# Fitting an antibody to the helices of an HPt domain

A helical surface that mixes greasy side chains with charged and polar ones poses a problem for a binder. Covering the hydrocarbon is favorable, but each polar group buried along with it loses its water and needs a new partner. The site on this target, an HPt domain-containing protein from Aeromonadaceae, is such a mixture, with leucine, valine and alanine set among arginine, glutamate and asparagine.

The binder is an antibody Fv, made of a heavy variable domain (VH) and a light one (VL). Every structure and outcome here is computed by a predictive model, and no binding has been measured.

The target, which may be one domain of a larger protein: MLNWQQLQDQLPLLDNEQLSKMSQELGEPVLLRLLAVFLNDGQTQGQVLAQAYSAKDYVQMARSCHSLTAACGSYGAVRCQFLSEKLEQSAKQLDEALINQQFTAWQMALSETLALVKERLHQANS

The starting design: VH: QVQLVESGGGVVQPGRSLRLSCAASGFTFSSYNMHWVRQTPDRGLEWVAIIVQKGRMTFYADSVKGRFTISRDNYKNTLYLQMNSLRAEDTAVYFCARESQTENGDVGLDYWGQGTLVTVSS VL: DIQMTQSPSTLSASVGDRVTITCRASQSVYNFFAWYQQKPGKAPKLLIYKASSLHTGVPSRFSGSGSGTEFTLTISGLQPDDFVTYYCLQPLLDSTFGQGTKVEIK

Modelled complex:
């Protein structure tokens, strides 16, 4: 039986098959602009979540995680999607020890995911 | 030769509707994202809307969202802008523009029409 | 909504001068950035795309630079036909033009 840490380790940062399907449907130029919007929104929502965490505002944490789950799912950010769902559940349960562990994992996954998206935008524009 | 020709502009009262058309020729219309851009002497250029080549996704400026609808007919090589609930601030010259494409993605708006004037006044 | 601030609004210069026009974005637009020229009574004309790439047929005296939130258009050796208006554009999904810069003869 796998715990949430083992499950998130098995998930990729980005689902490249989902992104390829989006590129075929919308065209690569539109996908790249959507990814740029995701980068900006991810940075903004990440800051809101981190501020809520520092303030121990678990209601705002749950709200931010709910929005991040939807945004991450839209772009195949599957690890961040999973962690946002778990962190939302833990914030609603007021499980402070689990919140601390999951926020640390979430912060790392978001940073790495946004770095991959930035790299893809940079390579397409070179 | 790439050509874009706008039509359908005119004088209308506030709250009324108007439909603009843009006839495209000289290129494979269905392969290009298309835009509407408007211009006034005092506000300059203002982007209005985009529609992707297959027509499945659209985006709008906040100033027109909910009132304007961009659409395309890839069989008639025509771009449309349906403008509802018109306001005085919608008075402008409206251009259609083609988004260039390269293997590296977005290049910009490389061909523009000459524009059609929309005047919204009592 | 990404705000674009273009400066200056008006620029006085002489033929042969080197001038720069600046645009700032309220959020990163990475290198999704374009510059346009517009002569009176005409539609805008693409000069620069992807921040620094020269569009086909544009004279080499035009150049663009920048990334992220700050971008410049440079015209080296102004010609008589260059005394017109210039606009920047961030072409993300809710695209935004700058307010324009009119280049006038001194």
């Amino acid at each position: 039986m796998l715990n949430w840490q083992q499950l998130q380790d098995q998930l990729p940062l980005l689902d490249n098959e989902q992104l390829s399907k989006m590129s075929q449907e919308l065209g690569e130029p539109v996908l790249l602009r959507l990814l740029a919007v995701f980068l900006n929104d991810g940075q903004t929502q990440g800051q809101v979540l981190a501020q809520a965490y520092s303030a121990k505002d678990y209601v705002q944490m749950a709200r931010s995680c709910h929005s991040l789950t939807a945004a991450c799912g839209s772009y195949g950010a599957v690890r961040c999607q999973f962690l946002s769902e778990k962190l939302e559940q833990s914030a609603k349960q007021l499980d402070e020890a689990l919140i601390n562990q999951q926020f640390t994992a979430w912060q790392m996954a978001l940073s790495e995911t946004l770095a991959l998206v930035k790299e893809r935008l940079h390579q397409a524009n070179s | 030769q790439v050509q874009l020709v706008e039509s359908g502009g005119g004088v209308v009262q506030p709250g009324r509707s108007l439909r603009l058309s843009c006839a495209a020729s000289g290129f494979t219309f269905s392969s290009y994202n298309m835009h509407w851009v408007r211009q006034t002497p005092d506000r300059g250029l203002e982007w209005v809307a985009i529609i992707v080549q297959k027509g499945r996704m659209t985006f709008y400026a906040d100033s027109v969202k909910g009132r304007f609808t961009i659409s395309r007919d890839n069989y008639k090589n025509t771009l449309y802008l349906q403008m509802n609930s018109l306001r005085a601030e919608d008075t402008a010259v409206y251009f259609c523009a083609r988004e260039s494409q390269t293997e590296n993605g977005d290049v910009g708006l490389d061909y523009w029409g000459q524009g059609t004037l929309v005047t919204v006044s009592s | 909504d990404i705000q674009m601030t273009q400066s200056p609004s008006t620029l006085s210069a002489s033929v042969g001068d080197r001038v720069t026009i600046t645009c700032r974005a309220s959020q990163s637009v990475y290198n999704f950035f374009a510059w346009y020229q517009q002569k009176p009574g005409k539609a805008p004309k693409l000069l620069i795309y992807k921040a620094s790439s020269l569009h086909t047929g544009v004279p080499s005296r035009f150049s663009g630079s920048g990334s992220g939130t700050e971008f410049t258009l440079t015209i080296s050796g102004l010609q008589p036909d260059d005394f017109v208006t210039y606009y920047c554009l961030q072409p993300l999904l809710d695209s935004t033009f700058g307010q324009g810069t009119k280049v006038e003869i001194k």

Residues are numbered sequentially along each chain, without an antibody numbering scheme. Each round makes one substitution in the incumbent, the best design so far, and is judged against it.

## 1. What does VH Gln101 to Ser do?

This substitution in CDR-H3 is expected to help. Glutamine has no consistent contact with the target, whereas serine just grazes the target's Pro29. A shorter, less flexible side chain may let the loop settle more easily, though so faint a contact does not explain the gain by itself. VH Ser101 is carried forward.

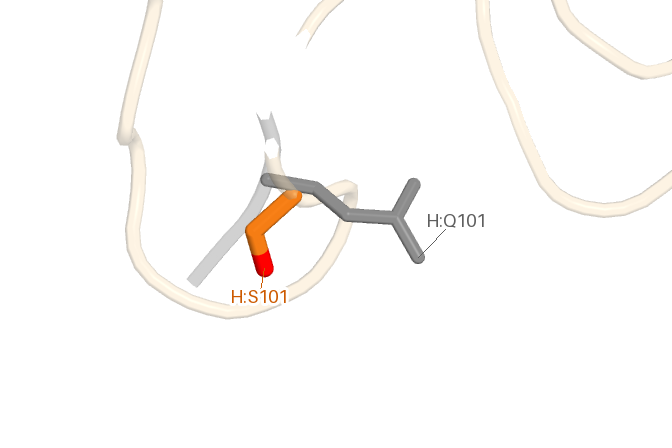
VH Gln101 to Ser, with the old side chain in gray and the new one in orange; target residues, otherwise blue, are too distant to appear. Only one of the repeated predictions is pictured each time, with dashes for its possible hydrogen bonds; only those that persist from model to model count as bonds in the text.

## 2. How does VL Tyr30 to Arg fare?

Arginine at this CDR-L1 position is expected to hurt badly. The tyrosine lies against the target's Ala36, Leu39 and Asn40 and hydrogen bonds to Asn40, suiting a patch that is part hydrophobic and part polar. With arginine, the antibody cannot be placed reliably on the target. A flexible, charged chain is probably a poor stand-in for the ring, and the incumbent stays.

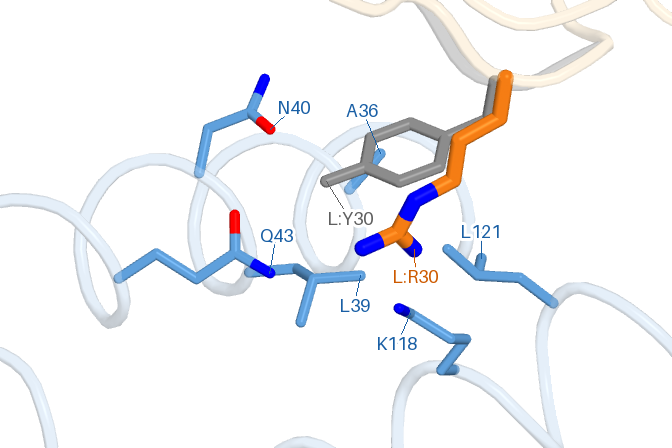
VL Tyr30 to Arg, overlaid on the incumbent's pose, with target residues including Ala36, Leu39, Asn40 and Leu121.

## 3. What follows from VL Phe32 to Arg?

The change is expected to hurt a great deal. Also in CDR-L1, the phenylalanine nestles among the target's Leu32, Arg33, Ala36 and Leu121. The variant yields no trustworthy arrangement, so its contacts are unknown. Plausibly, arginine is unwelcome both among the hydrophobic residues and beside the positive charge of the target's Arg33. VL Phe32 remains.

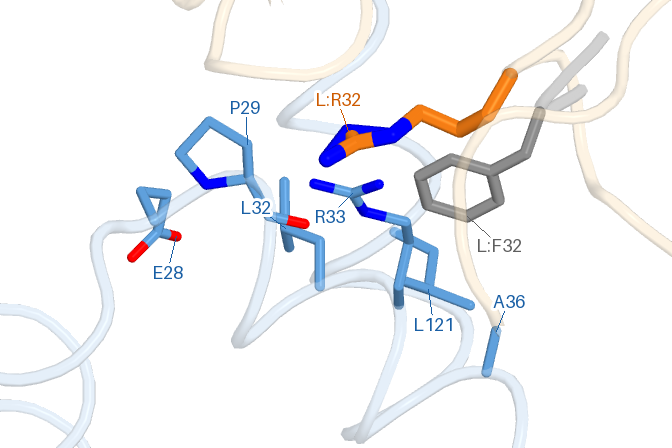
VL Phe32 to Arg, superimposed on the incumbent's pose, near target Glu28, Pro29, Leu32, Arg33, Ala36 and Leu121.

## 4. Does VH Val107 to Ile make a difference?

Yes, it is expected to help. Valine in this CDR-H3 position rests against the target's Arg33, and isoleucine keeps that contact while also reaching the target's Pro29. The extra carbon seems to extend the nonpolar fit while preserving valine's branched shape. VH Ile107 joins VH Ser101 in the incumbent.

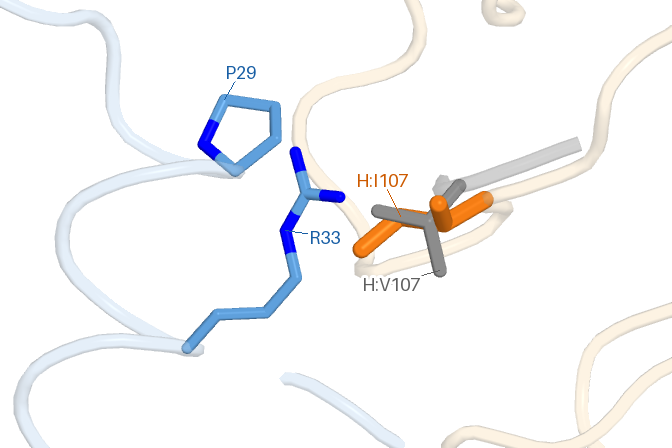
VH Val107 to Ile beside target Pro29 and Arg33.

## 5. What is the effect of VH Val52 to Ser?

Serine here is expected to hurt severely. The valine, in CDR-H2, meets the target's Val30 in a simple pairing of hydrocarbons, while the serine variant has no dependable binding position. A smaller side chain with a hydroxyl presumably covers that greasy spot poorly. The incumbent keeps valine.

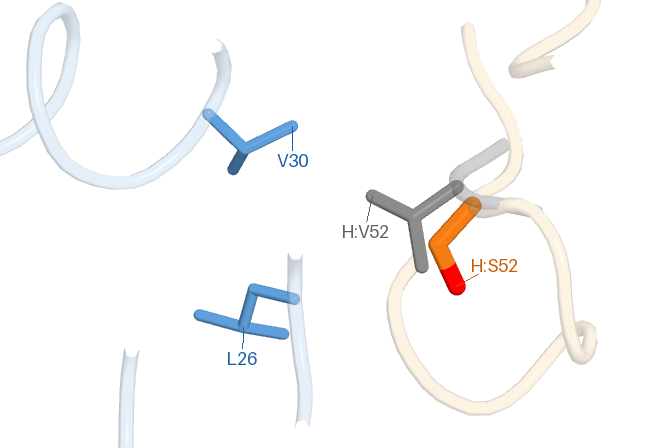
VH Val52 to Ser, laid over the incumbent's pose, with target Leu26 and Val30.

## 6. How does the design respond to VH Gln53 to Arg?

This CDR-H2 substitution is expected to hurt by a wide margin, and it is dropped. Glutamine only brushes the target's Leu26 and Gly27, yet with arginine the placement of the antibody becomes uncertain. Those light contacts do not account for so large an effect.

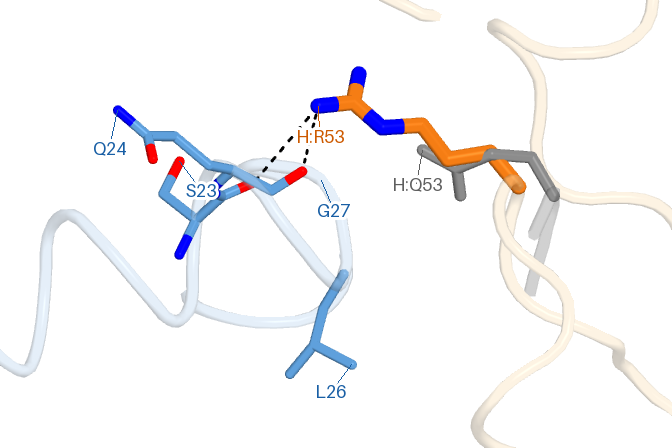
VH Gln53 to Arg near target Ser23, Gln24, Leu26 and Gly27.

## 7. What happens with VH Glu99 to Asp?

Conservative as it looks, the swap is expected to hurt greatly. The glutamate in CDR-H3 forms a salt bridge with the target's Arg33. Aspartate carries the same charge on a chain one carbon shorter, and no convincing complex emerges with it. A likely reading is that the carboxylate needs glutamate's reach. VH Glu99 stays.

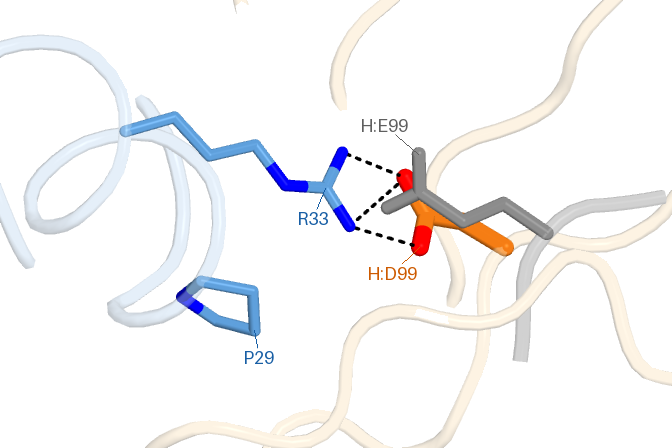
VH Glu99 to Asp with target Pro29 and Arg33.

## 8. What comes of VL Pro91 to Leu?

Leucine at this CDR-L3 position is expected to help. Both residues hydrogen bond to the target's Arg33 through their backbone, so the local contact is unchanged. The new contact appears on the other chain, where VH Met57 now touches the target's Leu34. Releasing proline's constraint on the backbone may let the interface adjust, though the link is indirect. The incumbent now carries VL Leu91 along with VH Ser101 and Ile107.

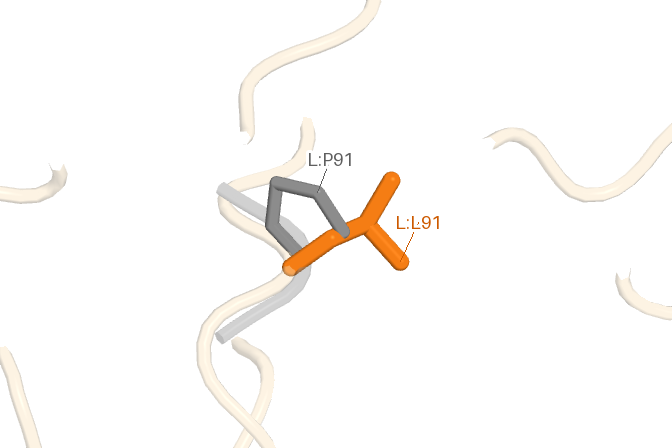
VL Pro91 to Leu, with no target residue near enough to be drawn.

## 9. How does VH Glu99 to Gln turn out?

It is expected to hurt badly and is not kept. Glutamine has about the length of glutamate but no charge, so it cannot preserve the salt bridge to the target's Arg33, and the variant cannot be positioned with confidence. Together with the aspartate result, this suggests that the position needs both charge and length.

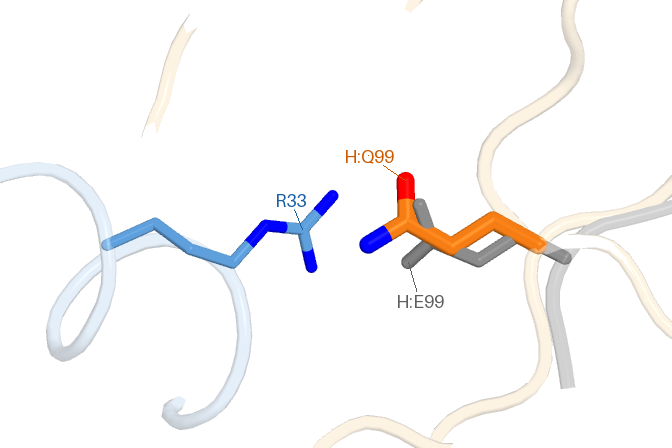
VH Glu99 to Gln, overlaid on the incumbent's pose, beside target Arg33.

## 10. What does VL Tyr30 to Pro change?

Proline is expected to hurt a great deal. In the current incumbent, the tyrosine contacts the target's Leu121 as well as Ala36, Leu39 and Asn40, and still hydrogen bonds to Asn40. Proline makes no lasting contact at all.

Elsewhere, VH Ile107 takes over the target's Pro29, which in this incumbent lies against VH Ser101. VL Leu92 gains a backbone hydrogen bond to the target's Arg33, and VL Leu93 loses the target's Val30. The gains apparently fall short of replacing the ring, so tyrosine stays.

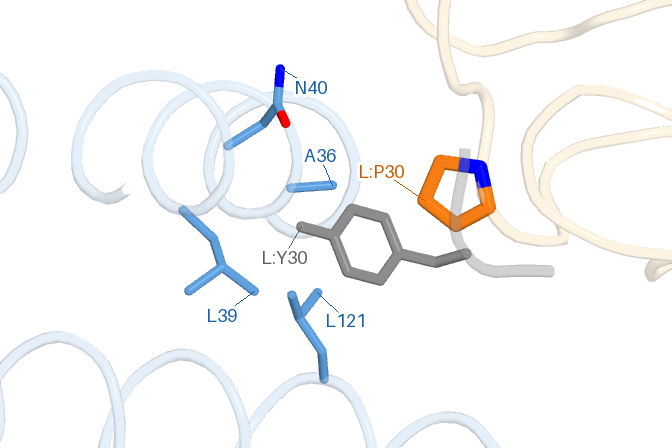
VL Tyr30 to Pro with target Ala36, Leu39, Asn40 and Leu121.

## 11. Where does VL Tyr30 to Leu lead?

This substitution, too, is expected to hurt severely. Leucine holds on to the target's Leu121 but gives up Ala36, Leu39 and Asn40, including the hydrogen bond. Hydrophobic character alone seems insufficient where tyrosine offers length, a flat face and a polar tip. The incumbent is unchanged.

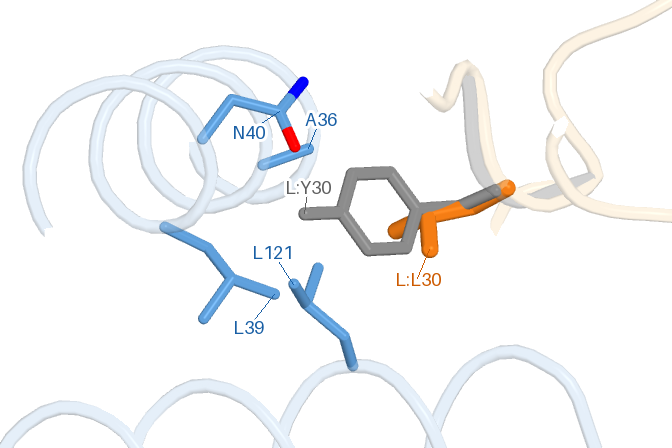
VL Tyr30 to Leu alongside target Ala36, Leu39, Asn40 and Leu121.

## 12. What is the result of VL Leu91 to Phe?

Phenylalanine is expected to hurt greatly. Leucine makes its backbone hydrogen bond to the target's Arg33, whereas the variant has no reliable bound arrangement. Since both proline and leucine are accommodated here, the larger aromatic ring may crowd the loop or its neighbors. VL Leu91 is retained.

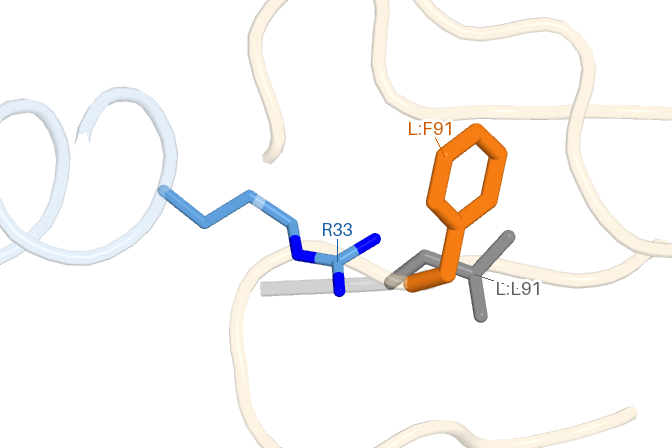
VL Leu91 to Phe next to target Arg33.

## 13. How does VH Ile107 to Glu play out?

The substitution is expected to hurt by a large margin. Isoleucine leans on the target's Arg33. Glutamate might seem a natural partner for that arginine, but it forms no salt bridge and merely skims the target's Pro29.

The surroundings shift as well. VL Leu92 and Leu93 pick up the target's Val37, and VL Leu92 adds a backbone hydrogen bond to the target's Arg33. Meanwhile VH Ser101, VL Tyr30 and VL Leu93 lose the target's Pro29, Leu121 and Val30, respectively. With valine workable and isoleucine better, the position appears to call for nonpolar packing, and isoleucine stays.

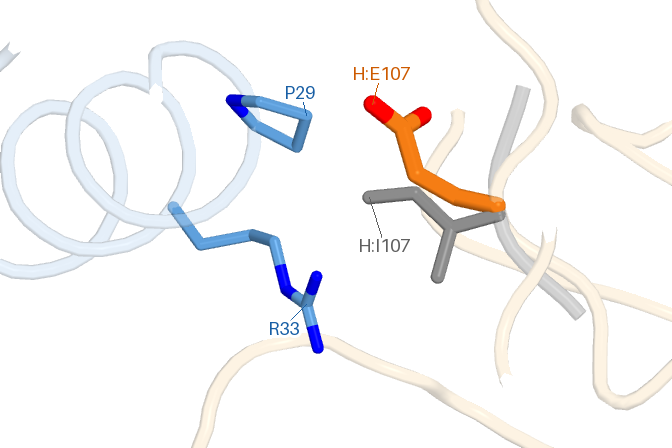
VH Ile107 to Glu near target Pro29 and Arg33.

## 14. What does VH Gln53 to Arg do in the current incumbent?

This time it is expected to make little difference. Arginine keeps glutamine's glancing contacts with the target's Leu26 and Gly27 and adds one with Gln24, while VH Val52 comes to rest against the target's Leu26. Only VL Leu91 distinguishes this background from that of round 6, so it may make the modelled complex more tolerant. With no clear gain, glutamine remains.

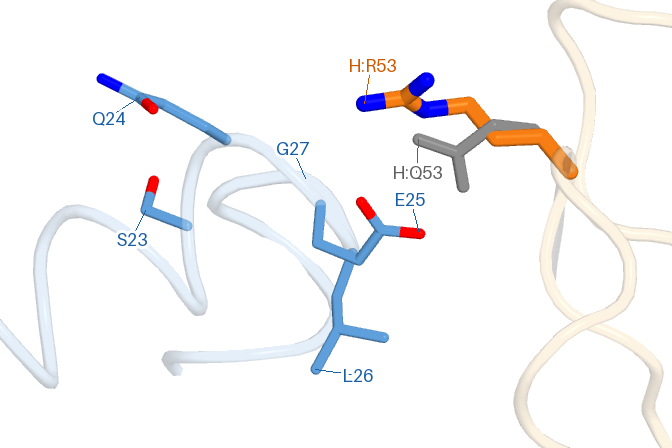
VH Gln53 to Arg with target Ser23, Gln24, Glu25, Leu26 and Gly27.

## 15. How does VL Tyr30 to Arg fare in the current incumbent?

As in round 2, it is expected to hurt badly. The variant can now be placed, and arginine retains only the target's Leu121, losing Ala36, Leu39 and Asn40 along with the hydrogen bond. VH Ile107 gains the target's Pro29, and VL Leu93 trades the target's Val30 for Val37. Like proline and leucine, arginine seems unable to span the patch that tyrosine covers, and the incumbent stands.

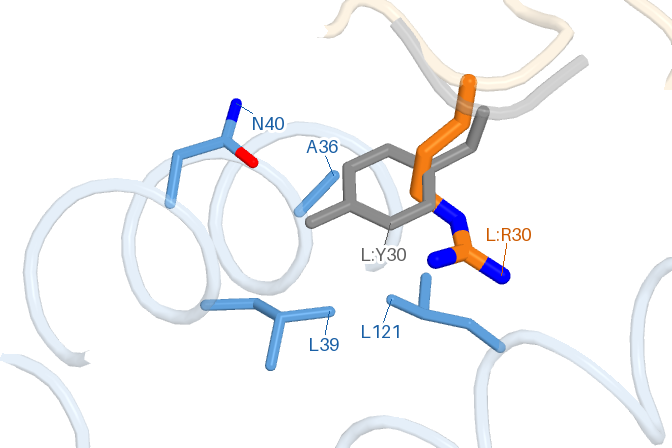
VL Tyr30 to Arg beside target Ala36, Leu39, Asn40 and Leu121.

## The resulting design

The best design overall is the incumbent from round 8, combining VH Gln101 to Ser, VH Val107 to Ile and VL Pro91 to Leu. It is predicted to be far better than the start, and its interface is modelled with confidence.

Its sequence: VH: QVQLVESGGGVVQPGRSLRLSCAASGFTFSSYNMHWVRQTPDRGLEWVAIIVQKGRMTFYADSVKGRFTISRDNYKNTLYLQMNSLRAEDTAVYFCARESSTENGDIGLDYWGQGTLVTVSS VL: DIQMTQSPSTLSASVGDRVTITCRASQSVYNFFAWYQQKPGKAPKLLIYKASSLHTGVPSRFSGSGSGTEFTLTISGLQPDDFVTYYCLQLLLDSTFGQGTKVEIK

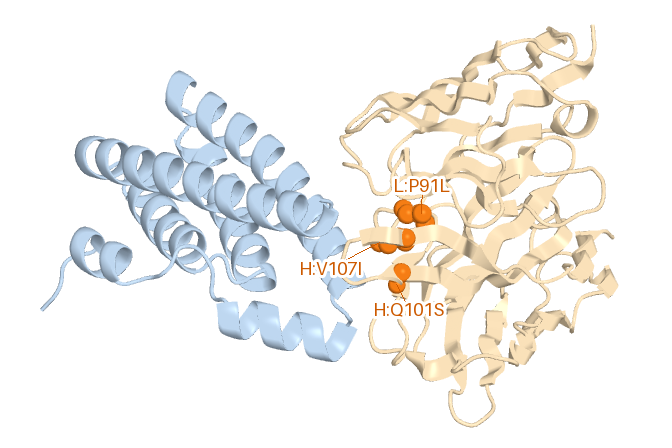
The whole final complex, with the target in pale blue, the binder in pale orange and the side chains that differ from the start as orange spheres.

## What this target wants from a binder

The predictions favor an interface built around the target's Arg33. VH Glu99 meets its charge, VL Leu91 offers a backbone hydrogen bond, and VH Ile107 and VL Phe32, Leu92 and Leu93 surround it with nonpolar surface. Farther along the helix, they favor tyrosine at VL 30, covering the target's Ala36, Leu39 and nearby Leu121 while hydrogen bonding to Asn40.

On the heavy side, the modelled interface uses hydrophobic VH Val52 against the target's Val30, and VH Met57 against its Leu26 and Leu34. Small serine is preferred to glutamine at VH 101, beside the target's Pro29. Hydrogen bonds from VH Lys54 to the target's Gln24, VL Ser28 to its Asn40, and VL Asn31 and Lys50 to its Asn125 add polar contacts, although no round tests them.

The predictions argue against shortening or neutralizing VH Glu99, replacing VL Tyr30, putting an aromatic ring at VL 91, or bringing polar or charged side chains into VH 52, VH 107 or VL 32. They favor keeping the salt bridge and the aromatic contacts intact while making modest changes of size and shape around them.